Mutations in a minibinder against a Setaria viridis peptidase S9A domain

The binder covers a patch of β-strands and adjoining loops on the peptidase S9A N-terminal domain-containing protein of Setaria viridis. This surface mixes hydrophobic side chains with polar and charged ones, and the binder, a 94-residue miniprotein, meets it with helices and an N-terminal loop. All structures and effects on binding described here come from computation, not experiment.

Target sequence: MYGIDTTASHRGNHFFITRRSDEFYKSELGACPLDNVAETIVLLPHRESVKIQEVQLFDNHIAVYEHENGLPKVTVYWLPVIGESIGQLQGGRTIDFIDPTYAVDPEESEFHSSVLRFHYSSMRIPPSVYDYDMDSGVSVLKKIKPISYKLQ

Starting binder: NENSFKSLSKARQEALLKQLEAAVKKYSSSDGEPSEKDFNVVDRVAAVSVLAGKDADSKKFRQRFIDLLKELRKKKAKFTREAAEQALKILENS

Here is the predicted structure of the unmutated complex.
């Protein structure tokens, strides 16, 4: 079955679209002006060995969850002020996870938030919740999830 | 919430839908293979249709999106037909 996995949300005068396709081996993020539906402004072009997993859109930021060569990466970019032109994203900050292997999953956040909340775990760290300040780049541990078990 | 179809003003919702309708009519009269802009219109119709289908306040636009997707399903390009069919299935199951 043919298909392109397209995800859309909007901010200001643009739709933000993730275009993923196993058939075309593409993974890109684009913006479409609401008043020019045939145009796509490429924000993150296709990159070899990179697959975009999820994108979270905020007032002033966009958080991009990727797998690069099988390793999860989270990069946060600043967005221009609504009404200014938008182009290829530059100067993003990749969150530095100190463990060599790990899992990271987004938690849904308010559009107006400047804080990115995600779940993190590794061989060393039990499942935990972190808040990442997208302006300062500082992570704060908020919760360590307990492991439940029964003694018989 | 600013990232949903219903967060657009009523005037902007109508303007967007009219642009999509005009773009689809342009392709329905074309015999050629789709360009990158043609491909983009397919993506926009599909994405906006799914977003609007999830929003109860947007049900008045539902039939117009269904009509657009059915027009795209008639196109020669295999990708266009299959993208339209996928979006129709999602919309009809919502």
């Amino acid at each position: 079955m043919y298909g392109i996995d397209t995800t859309a949300s909007h901010r200001g005068n643009h739709f933000f679209i993730t275009r993923r396709s196993d058939e075309f081996y593409k993974s890109e993020l684009g913006a479409c002006p609401l008043d020019n539906v045939a145009e796509t402004i490429v924000l993150l072009p296709h990159r070899e060995s990179v697959k975009i997993q999820e994108v979270q859109l905020f007032d002033n930021h966009i958080a991009v969850y990727e797998h690069e060569n099988g390793l999860p990466k989270v990069t946060v970019y600043w967005l221009p002020v609504i009404g200014e032109s938008i182009g290829q994203l530059q100067g993003g900050r990749t969150i530095d996870f100190i463990d060599p292997t790990y899992a990271v999953d987004p938690e849904e956040s308010e559009f107006h938030s400047s804080v990115l909340r995600f779940h993190y775990s590794s061989m060393r760290i039990p499942p935990s919740v972190y808040d990442y300040d997208m302006d300062s780049g500082v992570s704060v541990l908020k919760k360590i999830k307990p492991i439940s078990y029964k003694l018989q | 919430n600013e990232n949903s179809f219903k967060s657009l003003s009523k005037a902007r919702q109508e303007a967007l839908l009219k642009q999509l309708e005009a773009a689809v009519k342009k392709y329905s009269s074309s015999d050629g293979e789709p360009s990158e802009k043609d491909f983009n219109v397919v993506d926009r119709v599909a994405a906006v249709s799914v977003l609007a289908g999830k929003d109860a306040d947007s049900k008045k636009f539902r039939q117009r999106f269904i009509d657009l997707l059915k027009e795209l399903r008639k196109k020669k390009a295999k990708f266009t037909r299959e993208a339209a069919e996928q979006a129709l299935k999602i919309l009809e199951n919502s």

Each variant is made from and compared with the template, the best design up to that point. Mutations always refer to the binder.

1. A47D replaces an alanine in helix 2 that only grazes target Ala8. The mutation likely disfavors complex formation, and the template is unchanged. The variant has no reliable modelled pose, so its contacts are unknown. One possible cause is the cost of confining a larger, charged side chain against the target's strand.

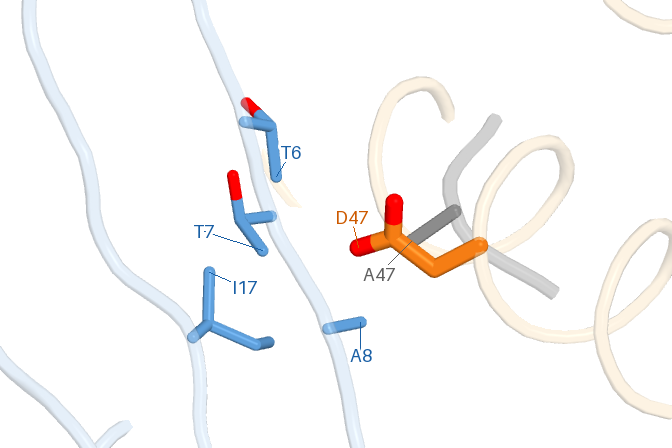
A47D, overlaid on the earlier pose, near target Thr6, Thr7, Ala8 and Ile17, with the old side chain gray, the new one orange and target residues blue. These views use one predicted model apiece and draw its polar contacts as dashes; the text follows the consensus of the predictions, so the two can differ.

2. N40S and V48I both alter helix 2. Asn40 hydrogen-bonds to target Arg19, Thr40 and the Ala38 backbone, while Val48 rests against target Phe15. With both mutations, the binder is predicted to bind better, and this variant becomes the template. The pose shifts: Ser40 only brushes Arg19, but Ile48 reaches target Ile17 and Val37 as well as Phe15, and binder Asp43 and Ala47 settle against target Thr6. Fuller hydrophobic packing may outweigh the lost hydrogen bonds, although neither mutation is tested alone.

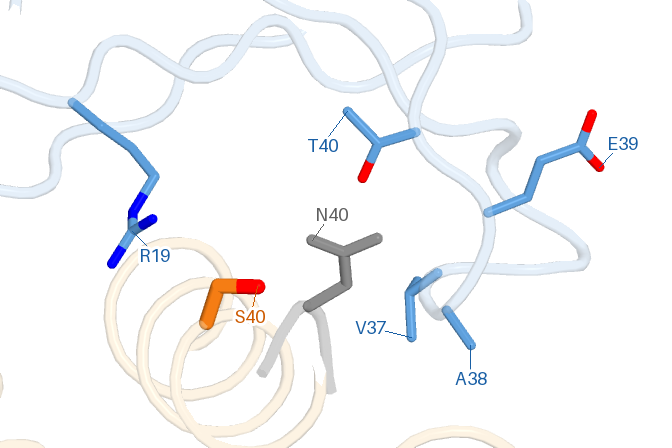
N40S beside target Arg19, Val37, Ala38, Glu39 and Thr40.

3. S4T, L8Y and R44Y are made together. Ser4 and Leu8 contact target His10, while Arg44 lies against target Ile17 and hydrogen-bonds to Thr40 and the Val37 backbone. In silico, the combination should lower affinity sharply, and it is discarded. No dependable pose emerges. Tyrosine is unlikely to reproduce the hydrogen bonds of arginine, but the other mutations may contribute.

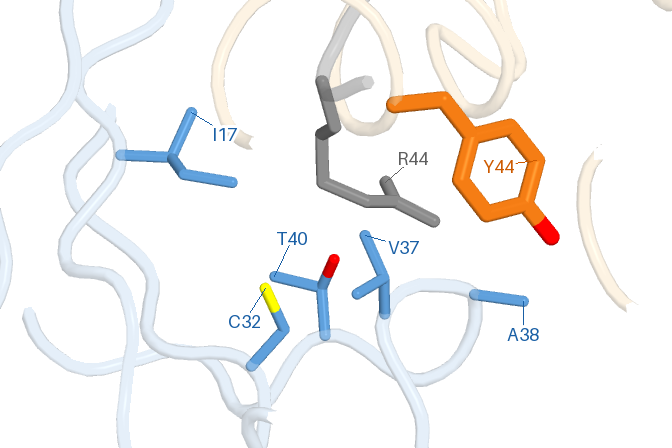
R44Y among target Ile17, Cys32, Val37, Ala38 and Thr40.

4. E82D shortens an acidic side chain in helix 4 that makes slight contact with target Tyr2. The likely result is much worse binding, so the template stays. The variant cannot be placed on the target with confidence, and so marginal an original contact does not explain the size of the effect.

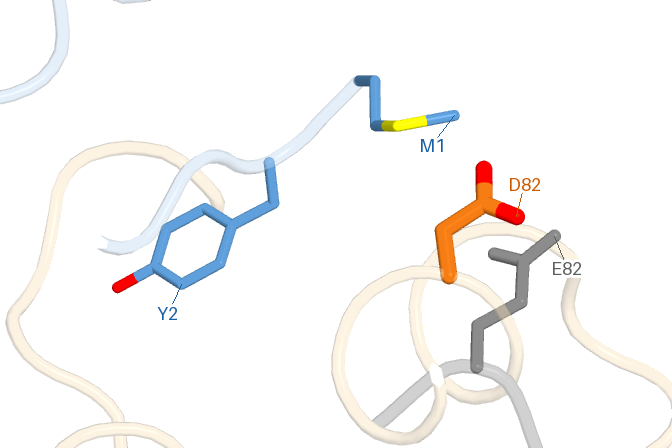
E82D near target Met1 and Tyr2.

5. P34L and V41G are combined with E82D. Pro34, in a loop, has no consistent target contact, Val41 touches target Ala38, and Glu82 grazes target Tyr2. Judged against the template, this variant's predicted hold is firmer, and all three mutations are carried forward. None of the new residues contacts the target consistently, but the pose shifts, bringing binder Asn3 against target Phe111 and binder Leu8 against target Leu34. The benefit may be indirect, and the contrast with variant 4 shows that the effect of E82D can depend on its context.

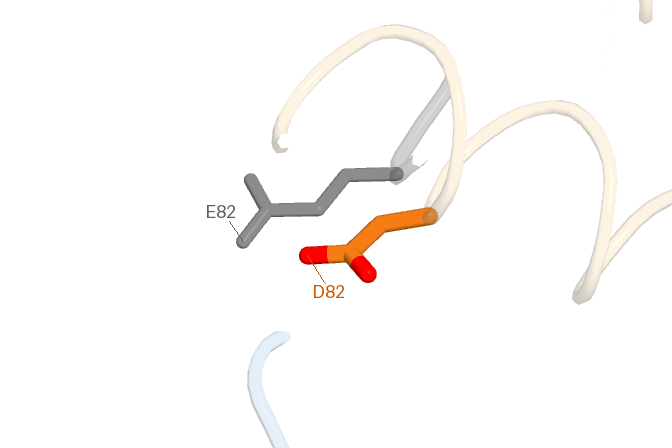
E82D, with the old binder overlaid on the new pose and no target residue near enough to be drawn.

6. F39R replaces a helix 2 phenylalanine that lightly touches target Arg19. The mutation likely favors complex formation strongly, and it enters the template. Arg39 lies against target Phe24, while binder Glu36 leaves Phe24 and approaches the like-charged target Glu28. Arginine can stack on an aromatic ring and may suit this polar edge better than phenylalanine, but the contacts do not fully explain so large a gain.

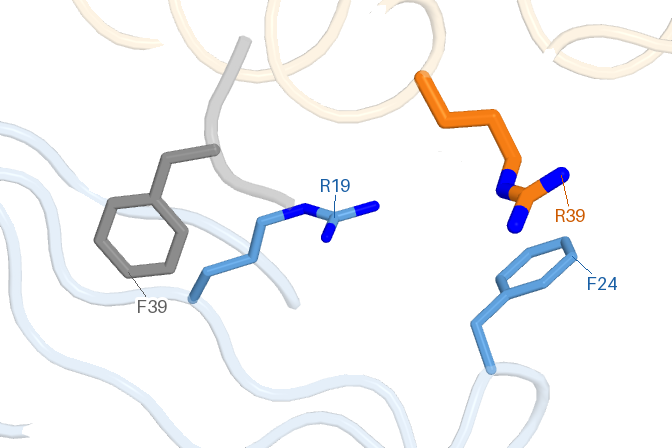
F39R near target Arg19 and Phe24, with the old binder overlaid on the new pose.

7. A47T enlarges an alanine that now sits against target Thr6, Thr7 and Ala8. With this mutation, the binder is expected to bind much worse, and Ala47 is retained. Thr47 touches target Ile4 instead, binder Asp43 leaves target Thr6, and binder Arg44 loses its hydrogen bond to target Thr40. As with aspartate, the side chain is probably too large to let the helix lie close to the strand.

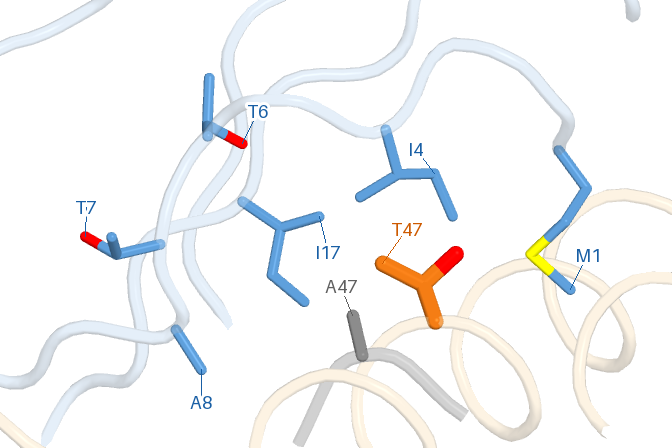
A47T beside target Met1, Ile4, Thr6, Thr7, Ala8 and Ile17.

8. L8G removes a loop side chain that contacts target His10 and Leu34. In silico, this should leave affinity about the same, and the template keeps Leu8. Gly8 makes no lasting contact, but binder Phe5 moves against His10. The loop appears able to compensate by offering another side chain.

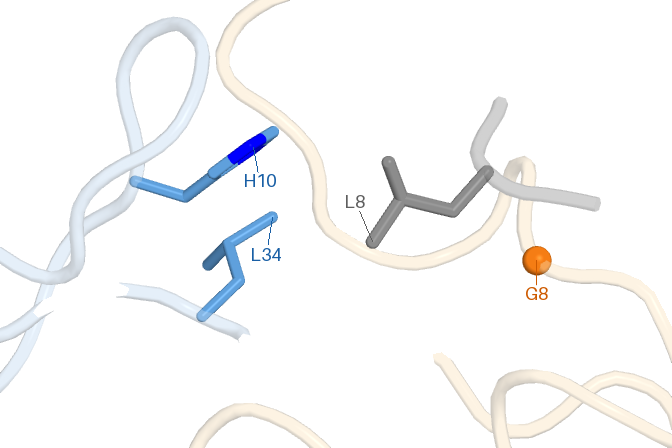
L8G near target His10 and Leu34.

9. A23L enlarges a helix 1 residue that has no regular contact with the target. The prediction is better binding, and the variant becomes the template. Leu23 reaches target Val37, and binder Gln19 moves from target Asp35 to Asn36 and Val37. Leucine probably spans a gap that alanine leaves open, extending the hydrophobic cover that binder Leu20 and Ile48 give Val37.

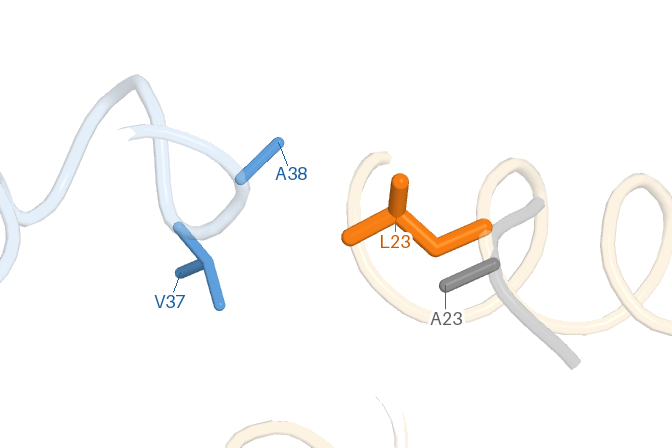
A23L near target Val37 and Ala38.

10. E36Y replaces a helix 2 glutamate that forms salt bridges with target Arg19 and Lys26 but also lies near target Glu28. Relative to the template, the modelled hold is much looser, and the mutation is dropped. Tyr36 hydrogen-bonds to Arg19 and Glu28, and binder Asp43 no longer rests against Arg19. Neutral hydrogen bonds, even with the repulsion removed, seem a poor exchange for the salt bridges.

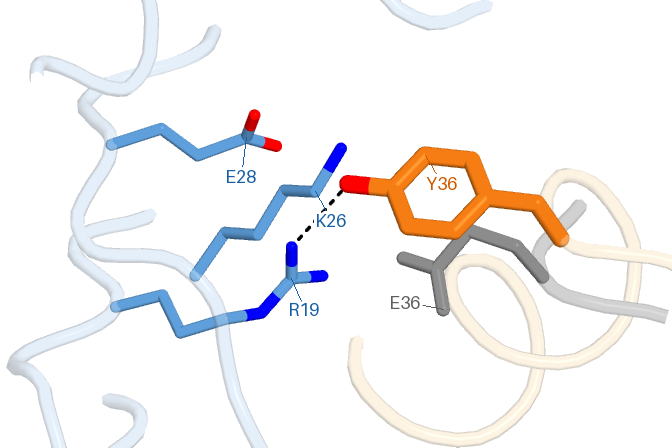
E36Y among target Arg19, Lys26 and Glu28.

11. F5Y and L20P alter a loop residue that skims target His10 and a helix 1 residue that contacts target Val37. The pair likely disfavors complex formation strongly, and neither is kept. Tyr5 still only skims His10, Pro20 loses Val37, and binder Asp43 loses its packing against target Thr6 and Arg19. Proline is the more plausible cause, since it tends to distort helices, but the two mutations are not separated.

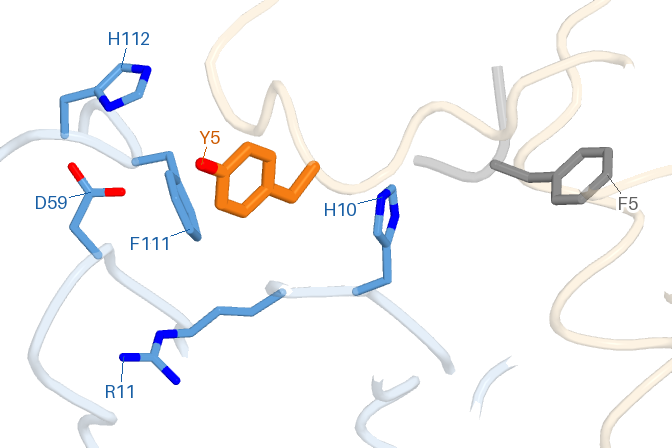
F5Y near target His10, Arg11, Asp59, Phe111 and His112, with the old binder overlaid on the new pose.

12. L51V shortens a helix 2 side chain that contacts target Ala8, Ser9 and Phe15. If this mutation is made, the binder is predicted to bind much worse, so Leu51 stays. Val51 keeps only Ala8, and binder Glu36 loses its salt bridge to target Lys26. The length of leucine is apparently needed to reach the Phe15 ring.

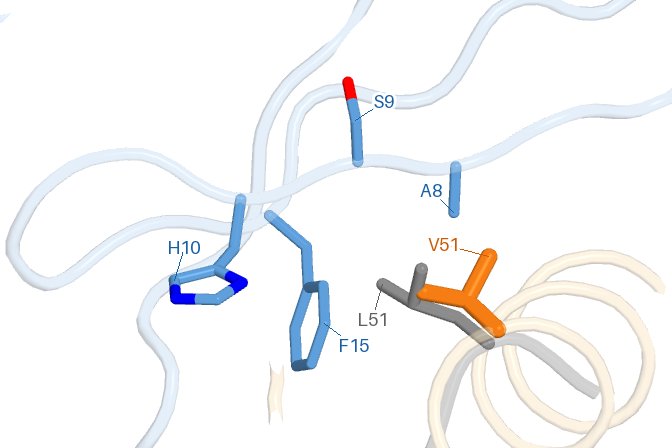
L51V beside target Ala8, Ser9, His10 and Phe15.

13. R44L replaces an arginine that lies against target Ile17 and Cys32 and hydrogen-bonds to Thr40 and the backbone of Val37 and Ala38. In silico, the mutation should greatly lower affinity, and the template is unchanged. Leu44 retains only Cys32, the pose shifts, and binder Glu36 loses its salt bridge to target Arg19. The site seems to need both parts of arginine, a long stem for packing and a polar tip that fastens the target loop.

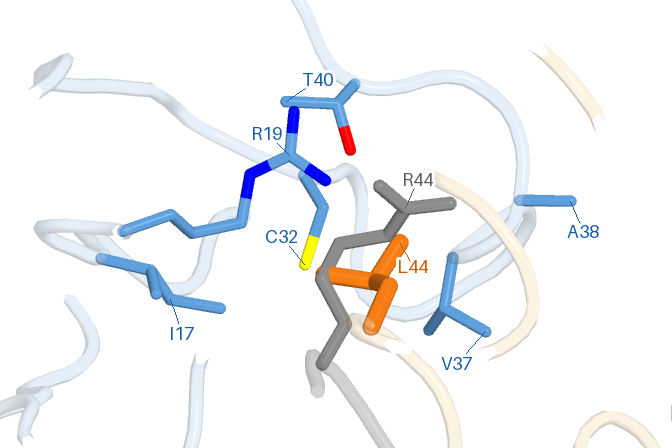
R44L among target Ile17, Arg19, Cys32, Val37, Ala38 and Thr40.

14. A47I puts a branched hydrophobic residue in place of the alanine that contacts target Thr6 and Thr7. Much worse binding is the likely outcome, and the variant is set aside. Ile47 touches target Ile4 and Ile17 instead, and binder Asp43 again leaves Thr6. Charged, polar and hydrophobic replacements all fare worse than alanine, which points to size as the constraint.

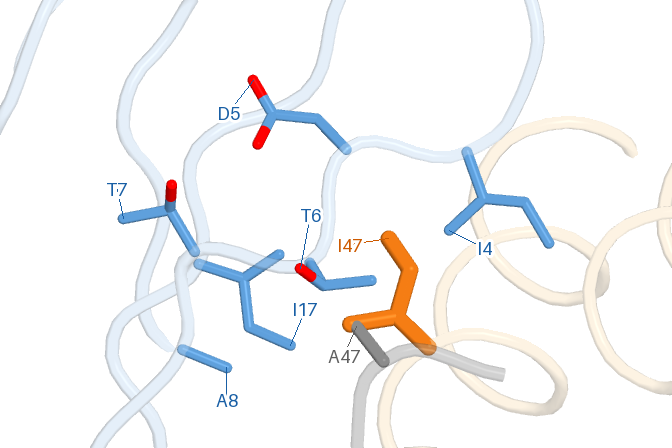
A47I beside target Ile4, Asp5, Thr6, Thr7, Ala8 and Ile17.

15. R44I is paired with D82Y. Arg44 contacts target Ile17 and Cys32 and hydrogen-bonds to Val37, Ala38 and Thr40, while Asp82 touches target Tyr2 in the current template. The variant's computed hold is far looser than the template's, and it is not adopted. Ile44 touches only target Val37, and Tyr82 lies against target Met1. The missing hydrogen bonds echo R44L and could account for the result, though D82Y may add to it.

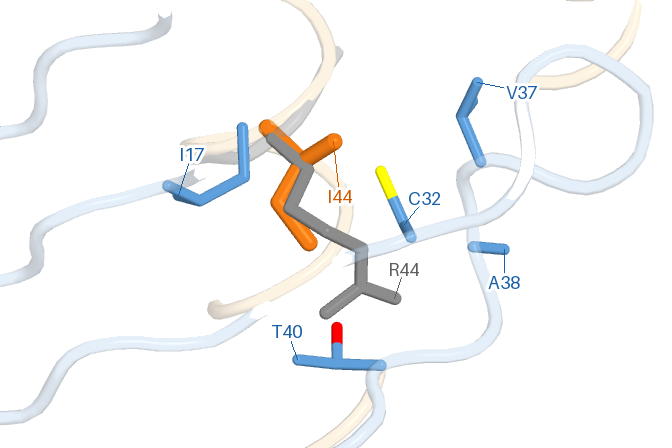
R44I among target Ile17, Cys32, Val37, Ala38 and Thr40.

16. L16F introduces a ring at a helix 1 position that contacts target Phe15. The mutation likely disfavors complex formation by a wide margin, and Leu16 remains. Phe16 touches target Val37 as well as Phe15, but the pose shifts, separating binder Leu8 from target Leu34 and breaking the salt bridge from binder Glu36 to target Arg19. The ring probably fits only by displacing the binder, at a cost that new hydrogen bonds to target His10 do not repay.

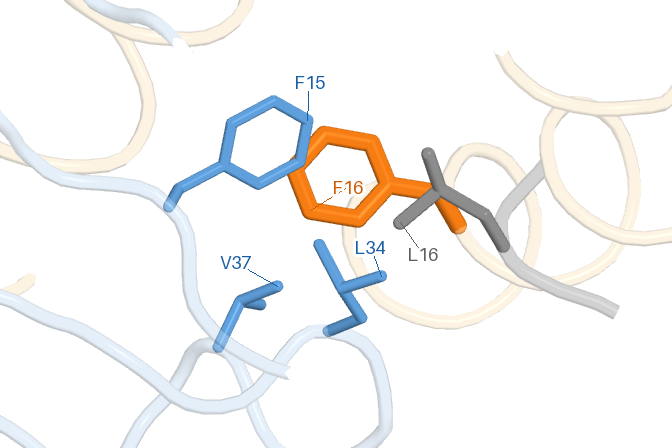
L16F near target Phe15, Leu34 and Val37.

17. L8H, Q19Y and F79V are made together. Leu8 contacts target His10 and Leu34, Gln19 hydrogen-bonds to the backbone of target Leu34, Asn36 and Val37, and Phe79 lies against target Tyr2 and Ile4. With these mutations, the binder is expected to bind much worse, and the template stands. His8 and Val79 make no persistent contact, while Tyr19 rests on target Val37 and Ala38 without the hydrogen bonds. Because L8G is tolerated, the losses at positions 19 and 79 are the likelier causes, though neither is isolated.

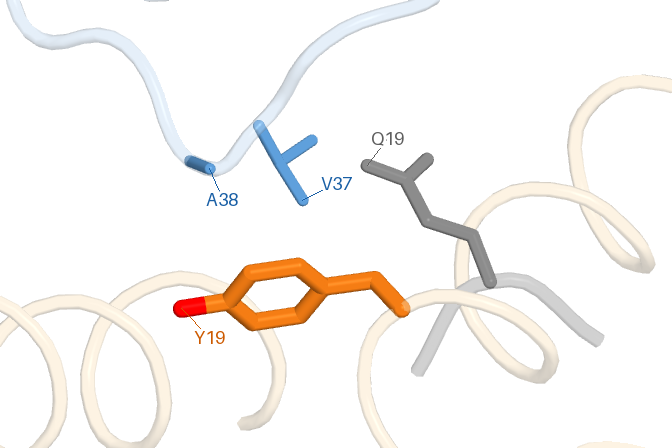
Q19Y near target Val37 and Ala38, with the old binder overlaid on the new pose.

18. S4T and A83I are combined with E36Y. Ser4 makes a backbone hydrogen bond to target His10, Ala83 touches target Tyr2, and Glu36 pairs with target Arg19 and Lys26. In silico, the combination should lower affinity, and it is not carried forward. Thr4 keeps the backbone bond, Ile83 leaves Tyr2, and Tyr36 hydrogen-bonds to Arg19 while lying against target Tyr25 and Lys26. Binder Asp43 also loses its salt bridge to Arg19. Lost charge pairing is again a plausible cause, but the contacts do not explain why the penalty is milder than for E36Y alone.

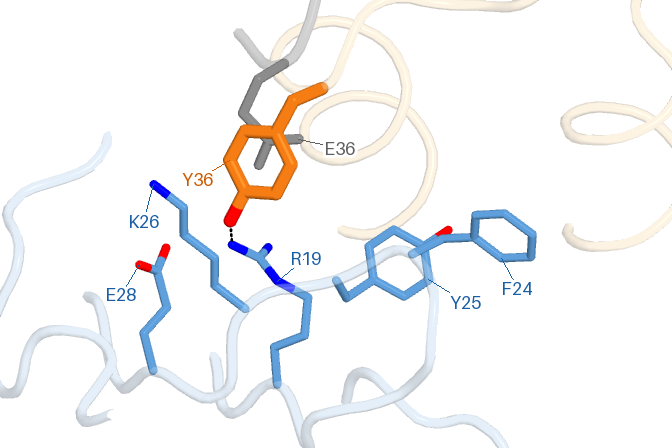
E36Y among target Arg19, Phe24, Tyr25, Lys26 and Glu28.

The best design overall is variant 9, which carries A23L, P34L, F39R, N40S, V41G, V48I and E82D. It has a confidently modelled interface and is predicted to bind far better than the starting binder.

Final binder: NENSFKSLSKARQEALLKQLEALVKKYSSSDGELSEKDRSGVDRVAAISVLAGKDADSKKFRQRFIDLLKELRKKKAKFTRDAAEQALKILENS

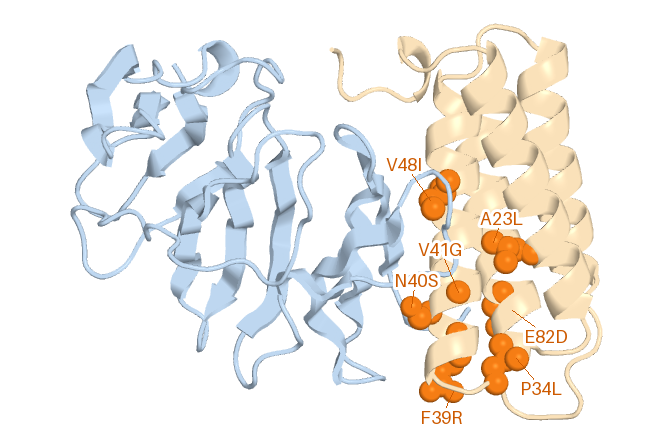
The final complex, with the target pale blue, the binder pale orange and side chains that differ from the start shown as orange spheres.

For this target, the predictions favor aliphatic side chains over the hydrophobic patch of Phe15, Ile17 and Val37, supplied by leucines at binder positions 16, 20, 23 and 51 and isoleucine at 48. They favor a small residue, alanine, at 47, where the helix meets target Thr6 and Thr7, and arginine at 44 to hydrogen-bond to the target's Val37 to Thr40 loop. Acidic binder residues suit the target's basic ones, with Glu36 pairing with Arg19 and Lys26, and Asp43 with Arg19. Arginine is preferred to phenylalanine at binder position 39, although its contact with target Phe24 does not persist in the final model.

Binder Gln19, which bonds to the target backbone, and Phe79, which covers target Tyr2 and Ile4, also appear worth keeping, though neither is mutated alone. The side chain at binder position 8 seems dispensable. The predictions argue against enlarging position 47, shortening 51, placing an aromatic ring at 16, giving up the charge at 36 or 44 and, less certainly, putting proline at 20.